# Substitutions in a minibinder against a DUF4363 family protein

The starting design was a helical minibinder of 68 residues, set with its first and third helices against the target, a DUF4363 family protein from Bacillales. Every structure and binding outcome here was predicted by computation, and none came from an assay.

Target sequence: MKKITIVFILLLSMLSGCSNQVGGNDFFKHIEQLEQSLDASNWNKITNQAEALEEIFVSNKWKIQLLGDEGEYEGLHESINNLIAAAKEKDSTSTRLGLATVKSILGEIYSL

Starting binder sequence: SPPTLKEKMREASQYKDPEAAAKKAASITREVEARGDEDEQDEVFRLLVKLFLAKPAAMPYVIKELSQ

In silico complex, binder last:
């Protein structure tokens, strides 16, 4: 059976008014705030915001799985965990590199 | 090197005319269906969802093209 029916069903589902919320804005807004906290070296806030990315990931699992492949899904989760670990160590360089990795994978998932 | 499926679908999304974008996207989809590779079919499905999010006006035309 062709995937045409699946695309049609998804189109109808998204016309229900949910399409504006699939584009990853929650992630990118939060990352922008985390970058500001890094610039201020506020490590309690950086750590809390990094841990909050895991919560955003869990809340958006179905969207990430809809738009990304399995490697991107698992890579994103792993990169968030690595970011949290770096933040807990108060390692500015590793935290910035981890955040850059998270941003890169999100870009691959949420854009053409 | 030949363009990836993602690069091809991105080019389709850049057409200003929704019907032209849809014809291009449907052509990509038909090529993938003809090759019969399950991984490519899963990828083109995800790309069609992304096309819908980026260019919703194209989707009625994509459905029309793929229904023929």
């Amino acid at each position: 059976m062709k995937k045409i029916t699946i695309v049609f069903i998804l189109l109808l589902s998204m016309l229900s008014g949910c399409s504006n919320q699939v584009g990853g804005n929650d992630f990118f807004k939060h990352i922008e705030q985390l970058e500001q906290s890094l610039d201020a070296s506020n490590w309690n806030k950086i750590t809390n915001q990094a841990e909050a990315l895991e919560e955003i990931f869990v809340s958006n699992k179905w969207k990430i799985q809809l738009l990304g492949d399995e490697g991107e899904y698992e890579g994103l989760h792993e990169s968030i965990n690595n970011l949290i670990a770096a933040a807990k160590e108060k390692d500015s360089t590793s935290t910035r590199l981890g955040l850059a990795t998270v941003k890169s994978i999100l870009g691959e998932i949420y854009s053409l | 090197s030949p363009p990836t499926l993602k690069e091809k679908m991105r080019e389709a999304s850049q057409y200003k005319d929704p019907e032209a974008a849809a014809k291009k996207a449907a052509s990509i989809t038909r090529e993938v269906e003809a090759r019969g590779d399950e991984d490519e079919q899963d990828e083109v499905f995800r790309l069609l969802v992304k096309l819908f999010l980026a260019k919703p006006a194209a989707m009625p035309y994509v459905i029309k093209e793929l229904s023929q």

From helix 1, the binder's Lys6 formed a salt bridge with target Glu108 and hydrogen bonds to the backbone of Glu108 and Ser111. Binder Met9 and Arg10 rested against Leu112, the last residue of the target sequence.

On helix 3, binder Phe45 touched target Val7, Arg46 lay along target Leu66 through Asp69, and Val49 met target Leu66 and Leu67. Binder Lys50 reached the backbone of target Leu67, Glu108 and Ile109, while binder Leu53 sat against target Ser19, Val22 and Leu67.

Each mutant was made from the running best, initially this design, and compared with it. Substitutions always refer to the binder.

## Helix 3 and the adjoining loop

K55M replaced a loop lysine that had no consistent contact with the target. Introduced into this binder, it was predicted to be a neutral change for binding. The methionine found no steady partner either, which probably explained the indifference, and it was not kept.

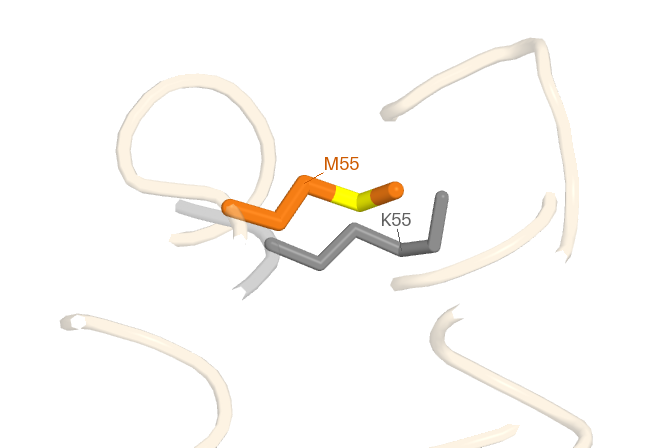
Close-up of K55M, with no target residue near enough to draw; in the close-ups, the old side chain is gray, the new one orange and target residues blue. In every panel, a dashed line is a polar contact in that particular model; the text goes by what most predictions agree on, which may be fewer bonds.

R46S shortened the arginine that lay along target Leu66, Leu67, Gly68 and Asp69. With it, the binder was expected to bind less tightly. Serine made a hydrogen bond to the backbone of Leu66 but gave up the packing. That bond apparently could not replace a long side chain with a positive charge near Asp69, and Arg46 stayed.

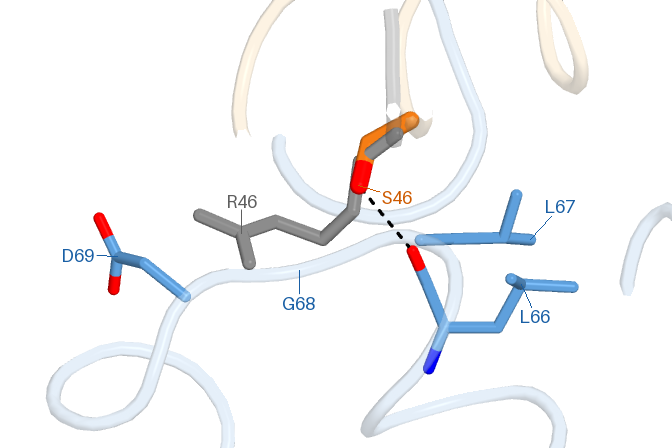
R46S beside target Leu66, Leu67, Gly68 and Asp69.

F52G removed a helix 3 phenylalanine with no lasting hold on the target. Were the binder to take it on, the predicted result would be an improvement in binding, so this mutant became the running best. Glycine made no steady contact itself, but the pose shifted. Binder Lys50 gained packing against target Val22 and a hydrogen bond to the Ser111 backbone, while binder Phe45 left target Val7 and binder Leu53 left target Ser19. Removing the ring may have let the helix settle in a way that suited Lys50.

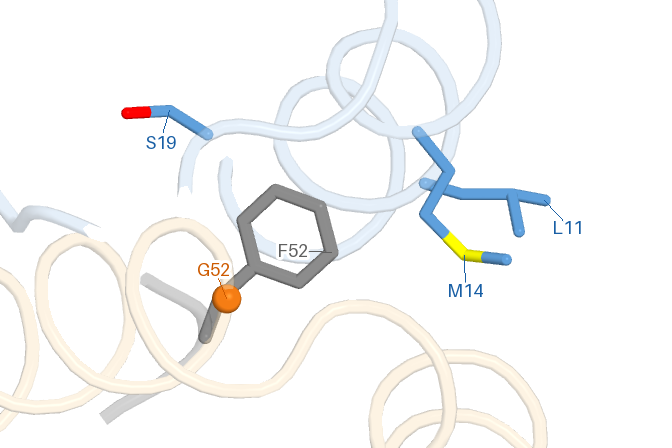
F52G with target Leu11, Met14 and Ser19.

F45P put proline in place of the phenylalanine that now leaned on target Ile6. The computed binding verdict was much worse, and the substitution was dropped. No reliable pose emerged. Proline lacks the backbone amide hydrogen that a helix needs, so it may have distorted helix 3 just ahead of Arg46.

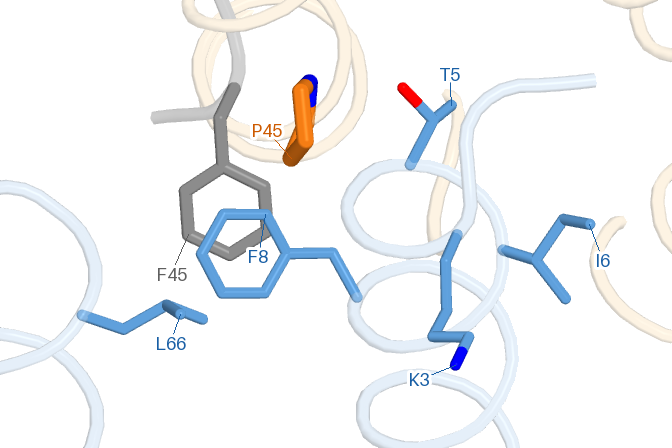
F45P with target Lys3, Thr5, Ile6, Phe8 and Leu66.

## Around the target's C-terminal end

M9R exchanged the helix 1 methionine resting on target Leu112 for arginine. Introduced into this binder, it was a large predicted setback for binding. The complex could no longer be modelled with confidence. A charged group was probably a poor substitute for nonpolar contact with leucine, and Met9 remained.

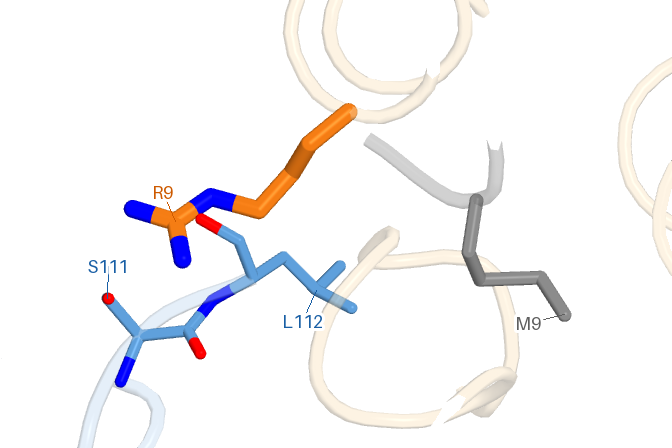
M9R next to target Ser111 and Leu112.

K50M altered the lysine that packed against target Val22, Leu67 and Leu112 and hydrogen-bonded to the backbone of Glu108, Ile109 and Ser111. With this substitution, the binder was expected to bind far less tightly. Its placement became uncertain, and the mutant was set aside. Methionine has similar length but lacks the ammonium group, suggesting that packing alone was insufficient where the end of a target helix offered backbone carbonyls.

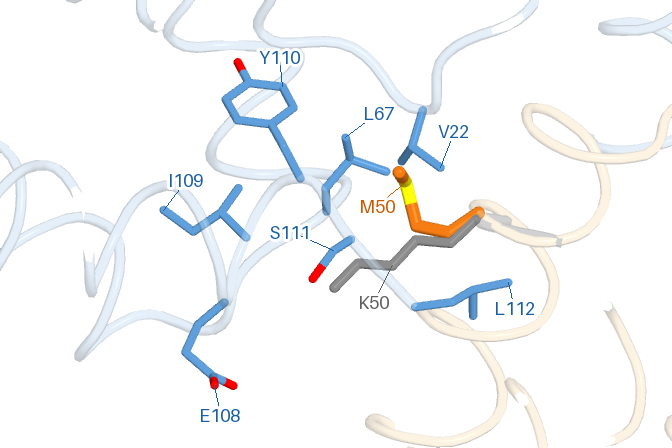
K50M among target Val22, Leu67 and Glu108 through Leu112.

S13V and K50L came together, changing a serine that only grazed target Leu112 and the same backbone-binding lysine. Were the binder to take on both, the modelled result would be a large loss of binding. The pair gave no dependable pose and was not kept. Leucine, like methionine, could not supply the lysine's hydrogen bonds, a plausible cause, although the effect of Val13 could not be separated.

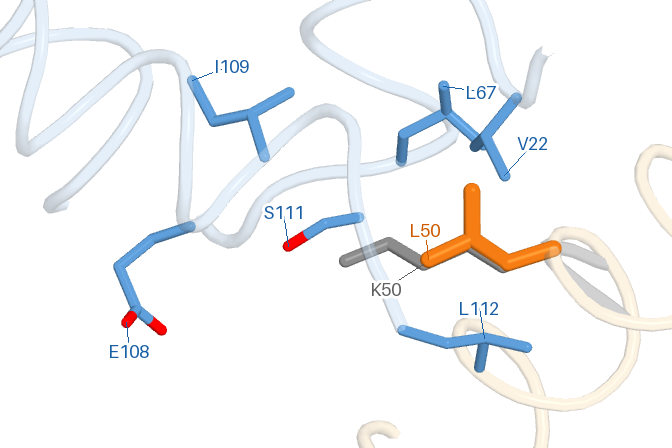
K50L with target Val22, Leu67, Glu108, Ile109, Ser111 and Leu112.

## Along the face of helix 3

F45N replaced the phenylalanine on target Ile6 with a small polar residue. The computed verdict was improved binding, and the mutant became the running best, carrying F52G with it. The pose shifted, and asparagine held no steady target contact, so the contacts did not explain the gain. The ring was evidently dispensable, which suggested that the earlier trouble at this position came from proline itself.

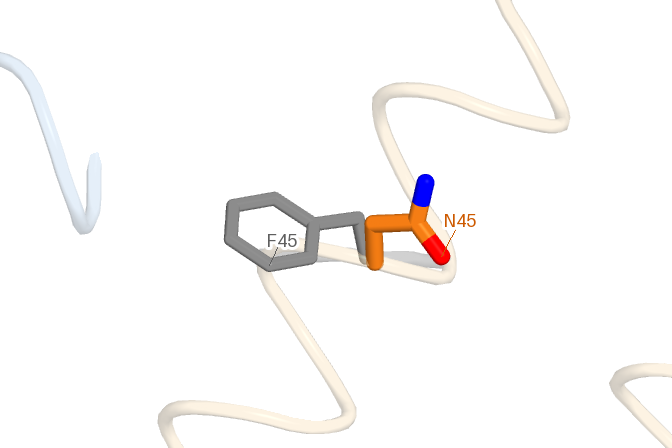
F45N, with no target residue close enough to be drawn.

L47I and V49I changed a leucine that brushed target Leu112 and a valine seated on target Leu66 and Leu67. Introduced together, they were predicted to be a major setback for binding. Binder Ile47 still only brushed Leu112, while Ile49 met target Ile9 and Leu66 but not Leu67. In the shifted pose, binder Met9 lost Leu112 and binder Leu53 lost Leu67. The altered shapes may have unseated the helices, though neither substitution could be blamed alone, and both were dropped.

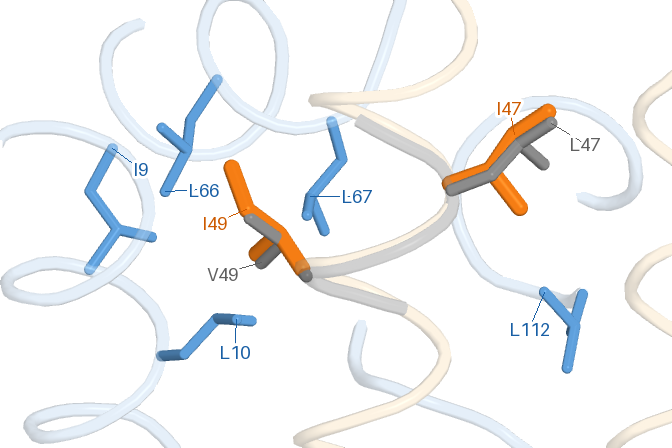
V49I and L47I with target Ile9, Leu10, Leu66, Leu67 and Leu112.

K50N put a shorter polar residue in place of the lysine, which in this pose bonded to the backbone of target Leu67, Glu108, Ile109 and Ser111. With it, the binder was expected to bind much less tightly. No trustworthy complex emerged, and Lys50 stayed. Asparagine can donate hydrogen bonds, so the site seemed to need reach, positive charge or both.

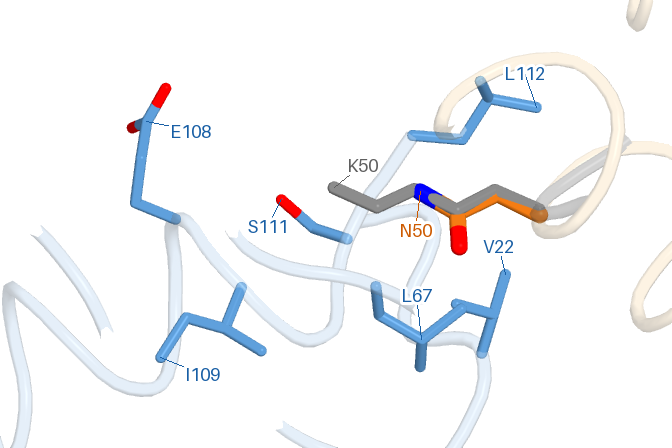
K50N amid target Val22, Leu67, Glu108, Ile109, Ser111 and Leu112.

K50S and L53R changed that lysine along with the leucine lying against target Val22 and Leu67. Were the binder to adopt the pair, the prediction would be a severe loss of binding. The mutant could not be placed with confidence and was discarded. Serine lacked the lysine's length and charge, and arginine probably suited the nonpolar patch poorly, but their separate effects were unknown.

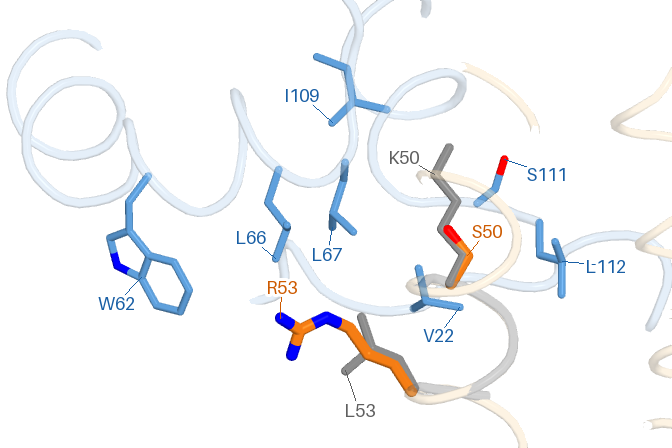
K50S and L53R with target Val22, Trp62, Leu66, Leu67, Ile109, Ser111 and Leu112.

## Helix 1 and the rim near Asn20

K6N and R10K changed the lysine bonded to target Glu108 and Ser111 and the arginine that touched target Asn20 and Leu112, bonding to the latter's backbone. The predicted binding verdict was far worse, and neither was kept. Binder Asn6 merely skimmed Ser111 and Leu112, while Lys10 packed against Leu112 without the hydrogen bond. The pose shifted, giving binder Leu53 a main-chain hydrogen bond with target Gln21 and bringing binder Pro56 against Asn20. These gains apparently could not offset the lost salt bridge and hydrogen bonds.

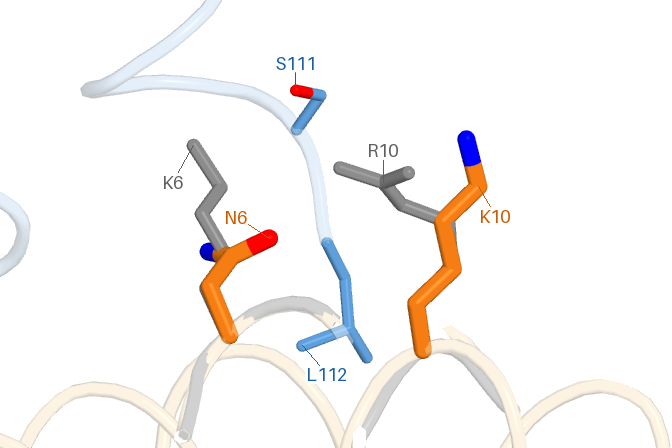
K6N and R10K beside target Ser111 and Leu112.

S13F placed an aromatic ring where serine had lightly touched target Leu112. Introduced into this binder, it was a large setback for predicted binding. The model offered no convincing pose, and the serine stayed. A ring could in principle pack against leucine, but there may have been too little room.

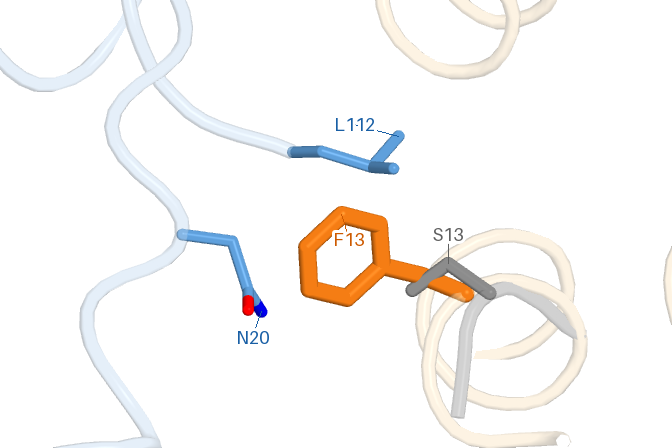
S13F near target Asn20 and Leu112.

K16P and A54K changed a loop lysine with no steady target contact and a helix 3 alanine just within reach of target Val22 and Leu112. With both, the binder was expected to bind more tightly, and this mutant became the running best. Binder Lys54 hydrogen-bonded to target Asn20 and the Leu112 backbone and packed against Leu112, although binder Lys6 lost its own packing there. Pro16 made no steady contact. The longer reach of Lys54 offered a likely explanation, but proline might also have stiffened its loop, and neither was tried alone.

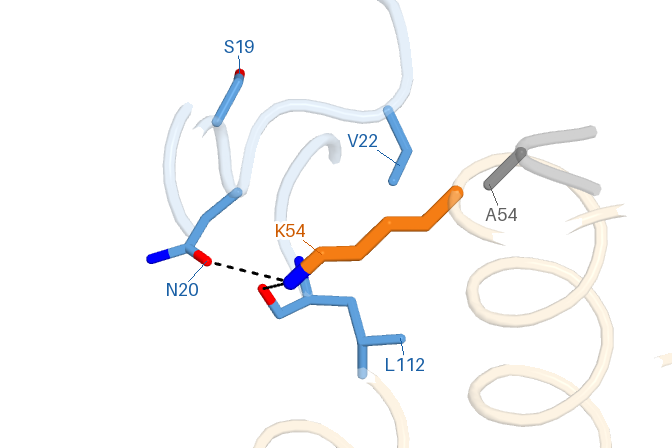
A54K with target Ser19, Asn20, Val22 and Leu112.

K6H and L53D replaced the lysine paired with target Glu108 and Ser111 and the leucine on target Val22 and Leu67. Were the binder to take them on, the computed result would be a large loss of binding, so they were not carried forward. Binder His6 bonded to the Ser111 backbone and touched Leu112 but lost Glu108. Binder Asp53 formed a salt bridge with target Lys63, bonded to the Gly24 backbone and touched Tyr110.

As the pose shifted, binder Asn45, Lys50 and Met59 met target Ile6, Tyr110 and Met14, respectively. However, binder Arg46 left Gly68 and Asp69, and Lys50 left Val22. The new contacts seemed a poor exchange for the old, with the blame unresolved between the substitutions.

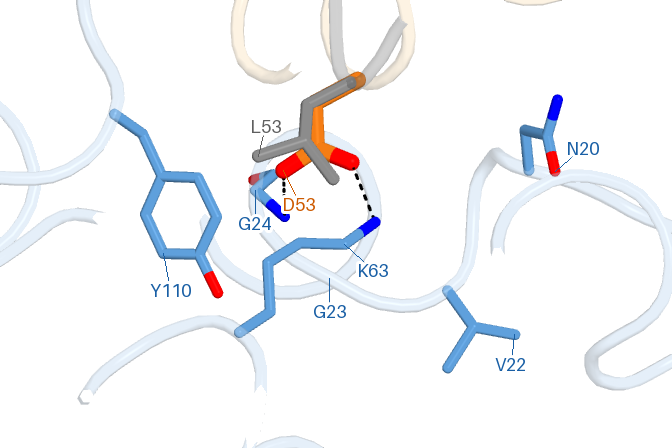
L53D with target Asn20, Val22, Gly23, Gly24, Lys63 and Tyr110.

## Leu112 and the Gly68–Asp69 loop

L51N made a polar residue of the helix 3 leucine that pressed against target Leu112. The modelled binding verdict was much worse, and Leu51 stayed. No reliable pose was found. Asparagine probably removed a nonpolar surface for Leu112 and may also have weakened the binder's own helix packing.

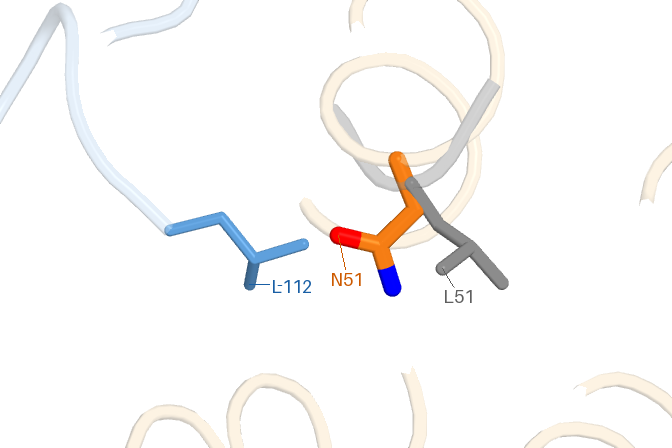
L51N next to target Leu112.

R10T shortened the arginine that lay against target Leu112 and bonded to its backbone. Introduced into this binder, it was predicted to be a severe setback for binding. The pose became uncertain, and the mutant was dropped. Threonine was probably too short to make that bond. Lysine had also missed it in the earlier double mutant, hinting that arginine's guanidinium group mattered as well as its length.

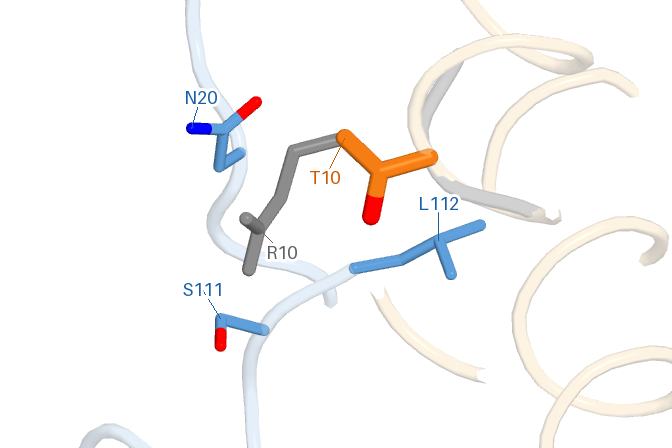
R10T with target Asn20, Ser111 and Leu112.

S13H returned to the serine at the edge of target Leu112. With histidine there, the binder was expected to bind far less tightly. It could not be positioned confidently, and Ser13 remained. Since a polar ring fared as poorly as phenylalanine, size seemed the likelier problem, a reading also compatible with the earlier mutant containing valine.

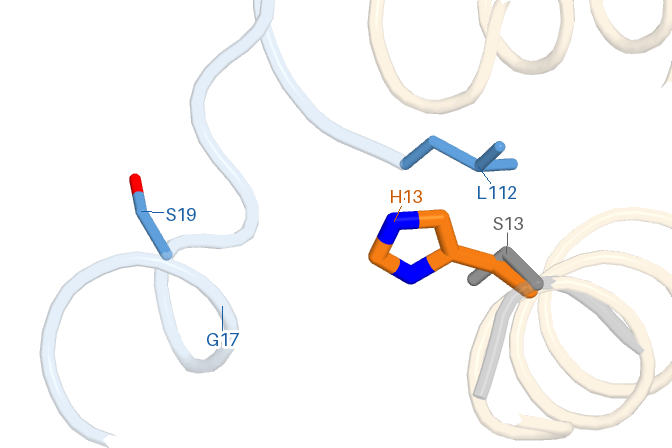
S13H near target Gly17, Ser19 and Leu112.

Q14S and R46L changed a helix 1 glutamine without steady target contact and the arginine resting on target Gly68 and Asp69. Were the binder to take on both, the predicted result would be a large loss of binding. No dependable complex emerged, and neither was kept. Leucine, like serine before it, lacked arginine's reach and charge, although Q14S may have contributed.

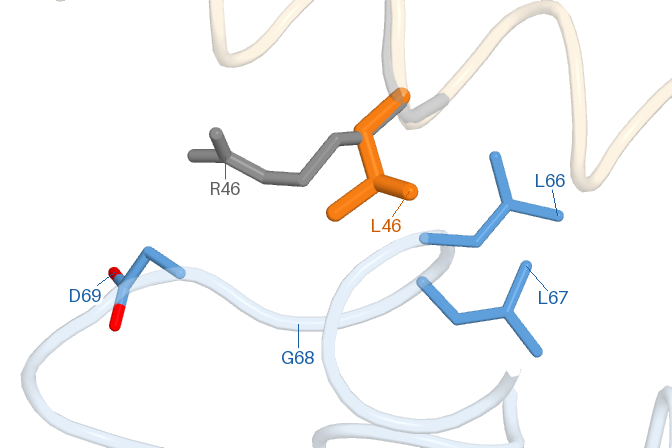
R46L beside target Leu66, Leu67, Gly68 and Asp69.

## What the target wanted from a binder

The best design overall carried K16P, F45N, F52G and A54K. It was predicted to bind far better than the starting design, with a confidently modelled interface.

Final binder sequence: SPPTLKEKMREASQYPDPEAAAKKAASITREVEARGDEDEQDEVNRLLVKLGLKKPAAMPYVIKELSQ

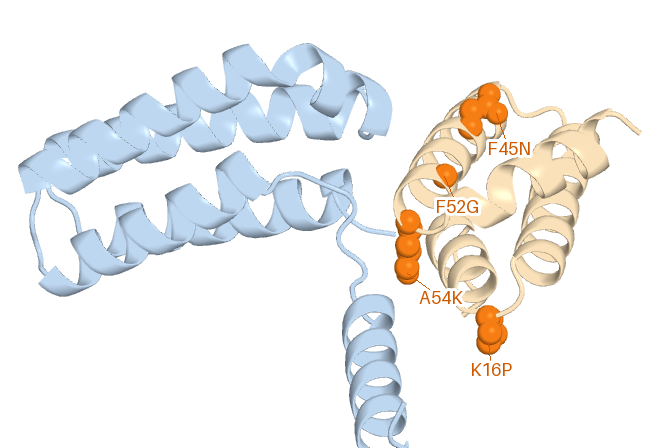
The whole final complex, with the target pale blue, the binder pale orange and side chains that differ from the start shown as orange spheres.

The predictions favored long, positively charged side chains around the target's C-terminal end. Binder Lys50 had the strongest support: it reached the backbone of target Leu67, Glu108, Ile109 and Ser111, and every mutant without it fared far worse. Binder Arg10 held the Leu112 backbone, and Arg46 covered target Gly68 and Asp69. Binder Lys6, at Glu108 and Ser111, and Lys54, at Asn20 and Leu112, fitted the pattern, though each was changed only in pairs.

The models also favored nonpolar partners for the target's nonpolar residues: binder Met9 and Leu51 against Leu112, Val49 against Leu66, and Leu53 against Val22 and Leu67. Evidence for Val49 and Leu53 came only from double mutants. At binder positions 45 and 52, asparagine and glycine, respectively, were preferred to phenylalanine, while position 13 did best with its small serine.

The changes to avoid, according to these predictions, were shortening or neutralizing the basic side chains, placing polar groups at the nonpolar contacts, adding a ring at position 13 and putting proline at position 45.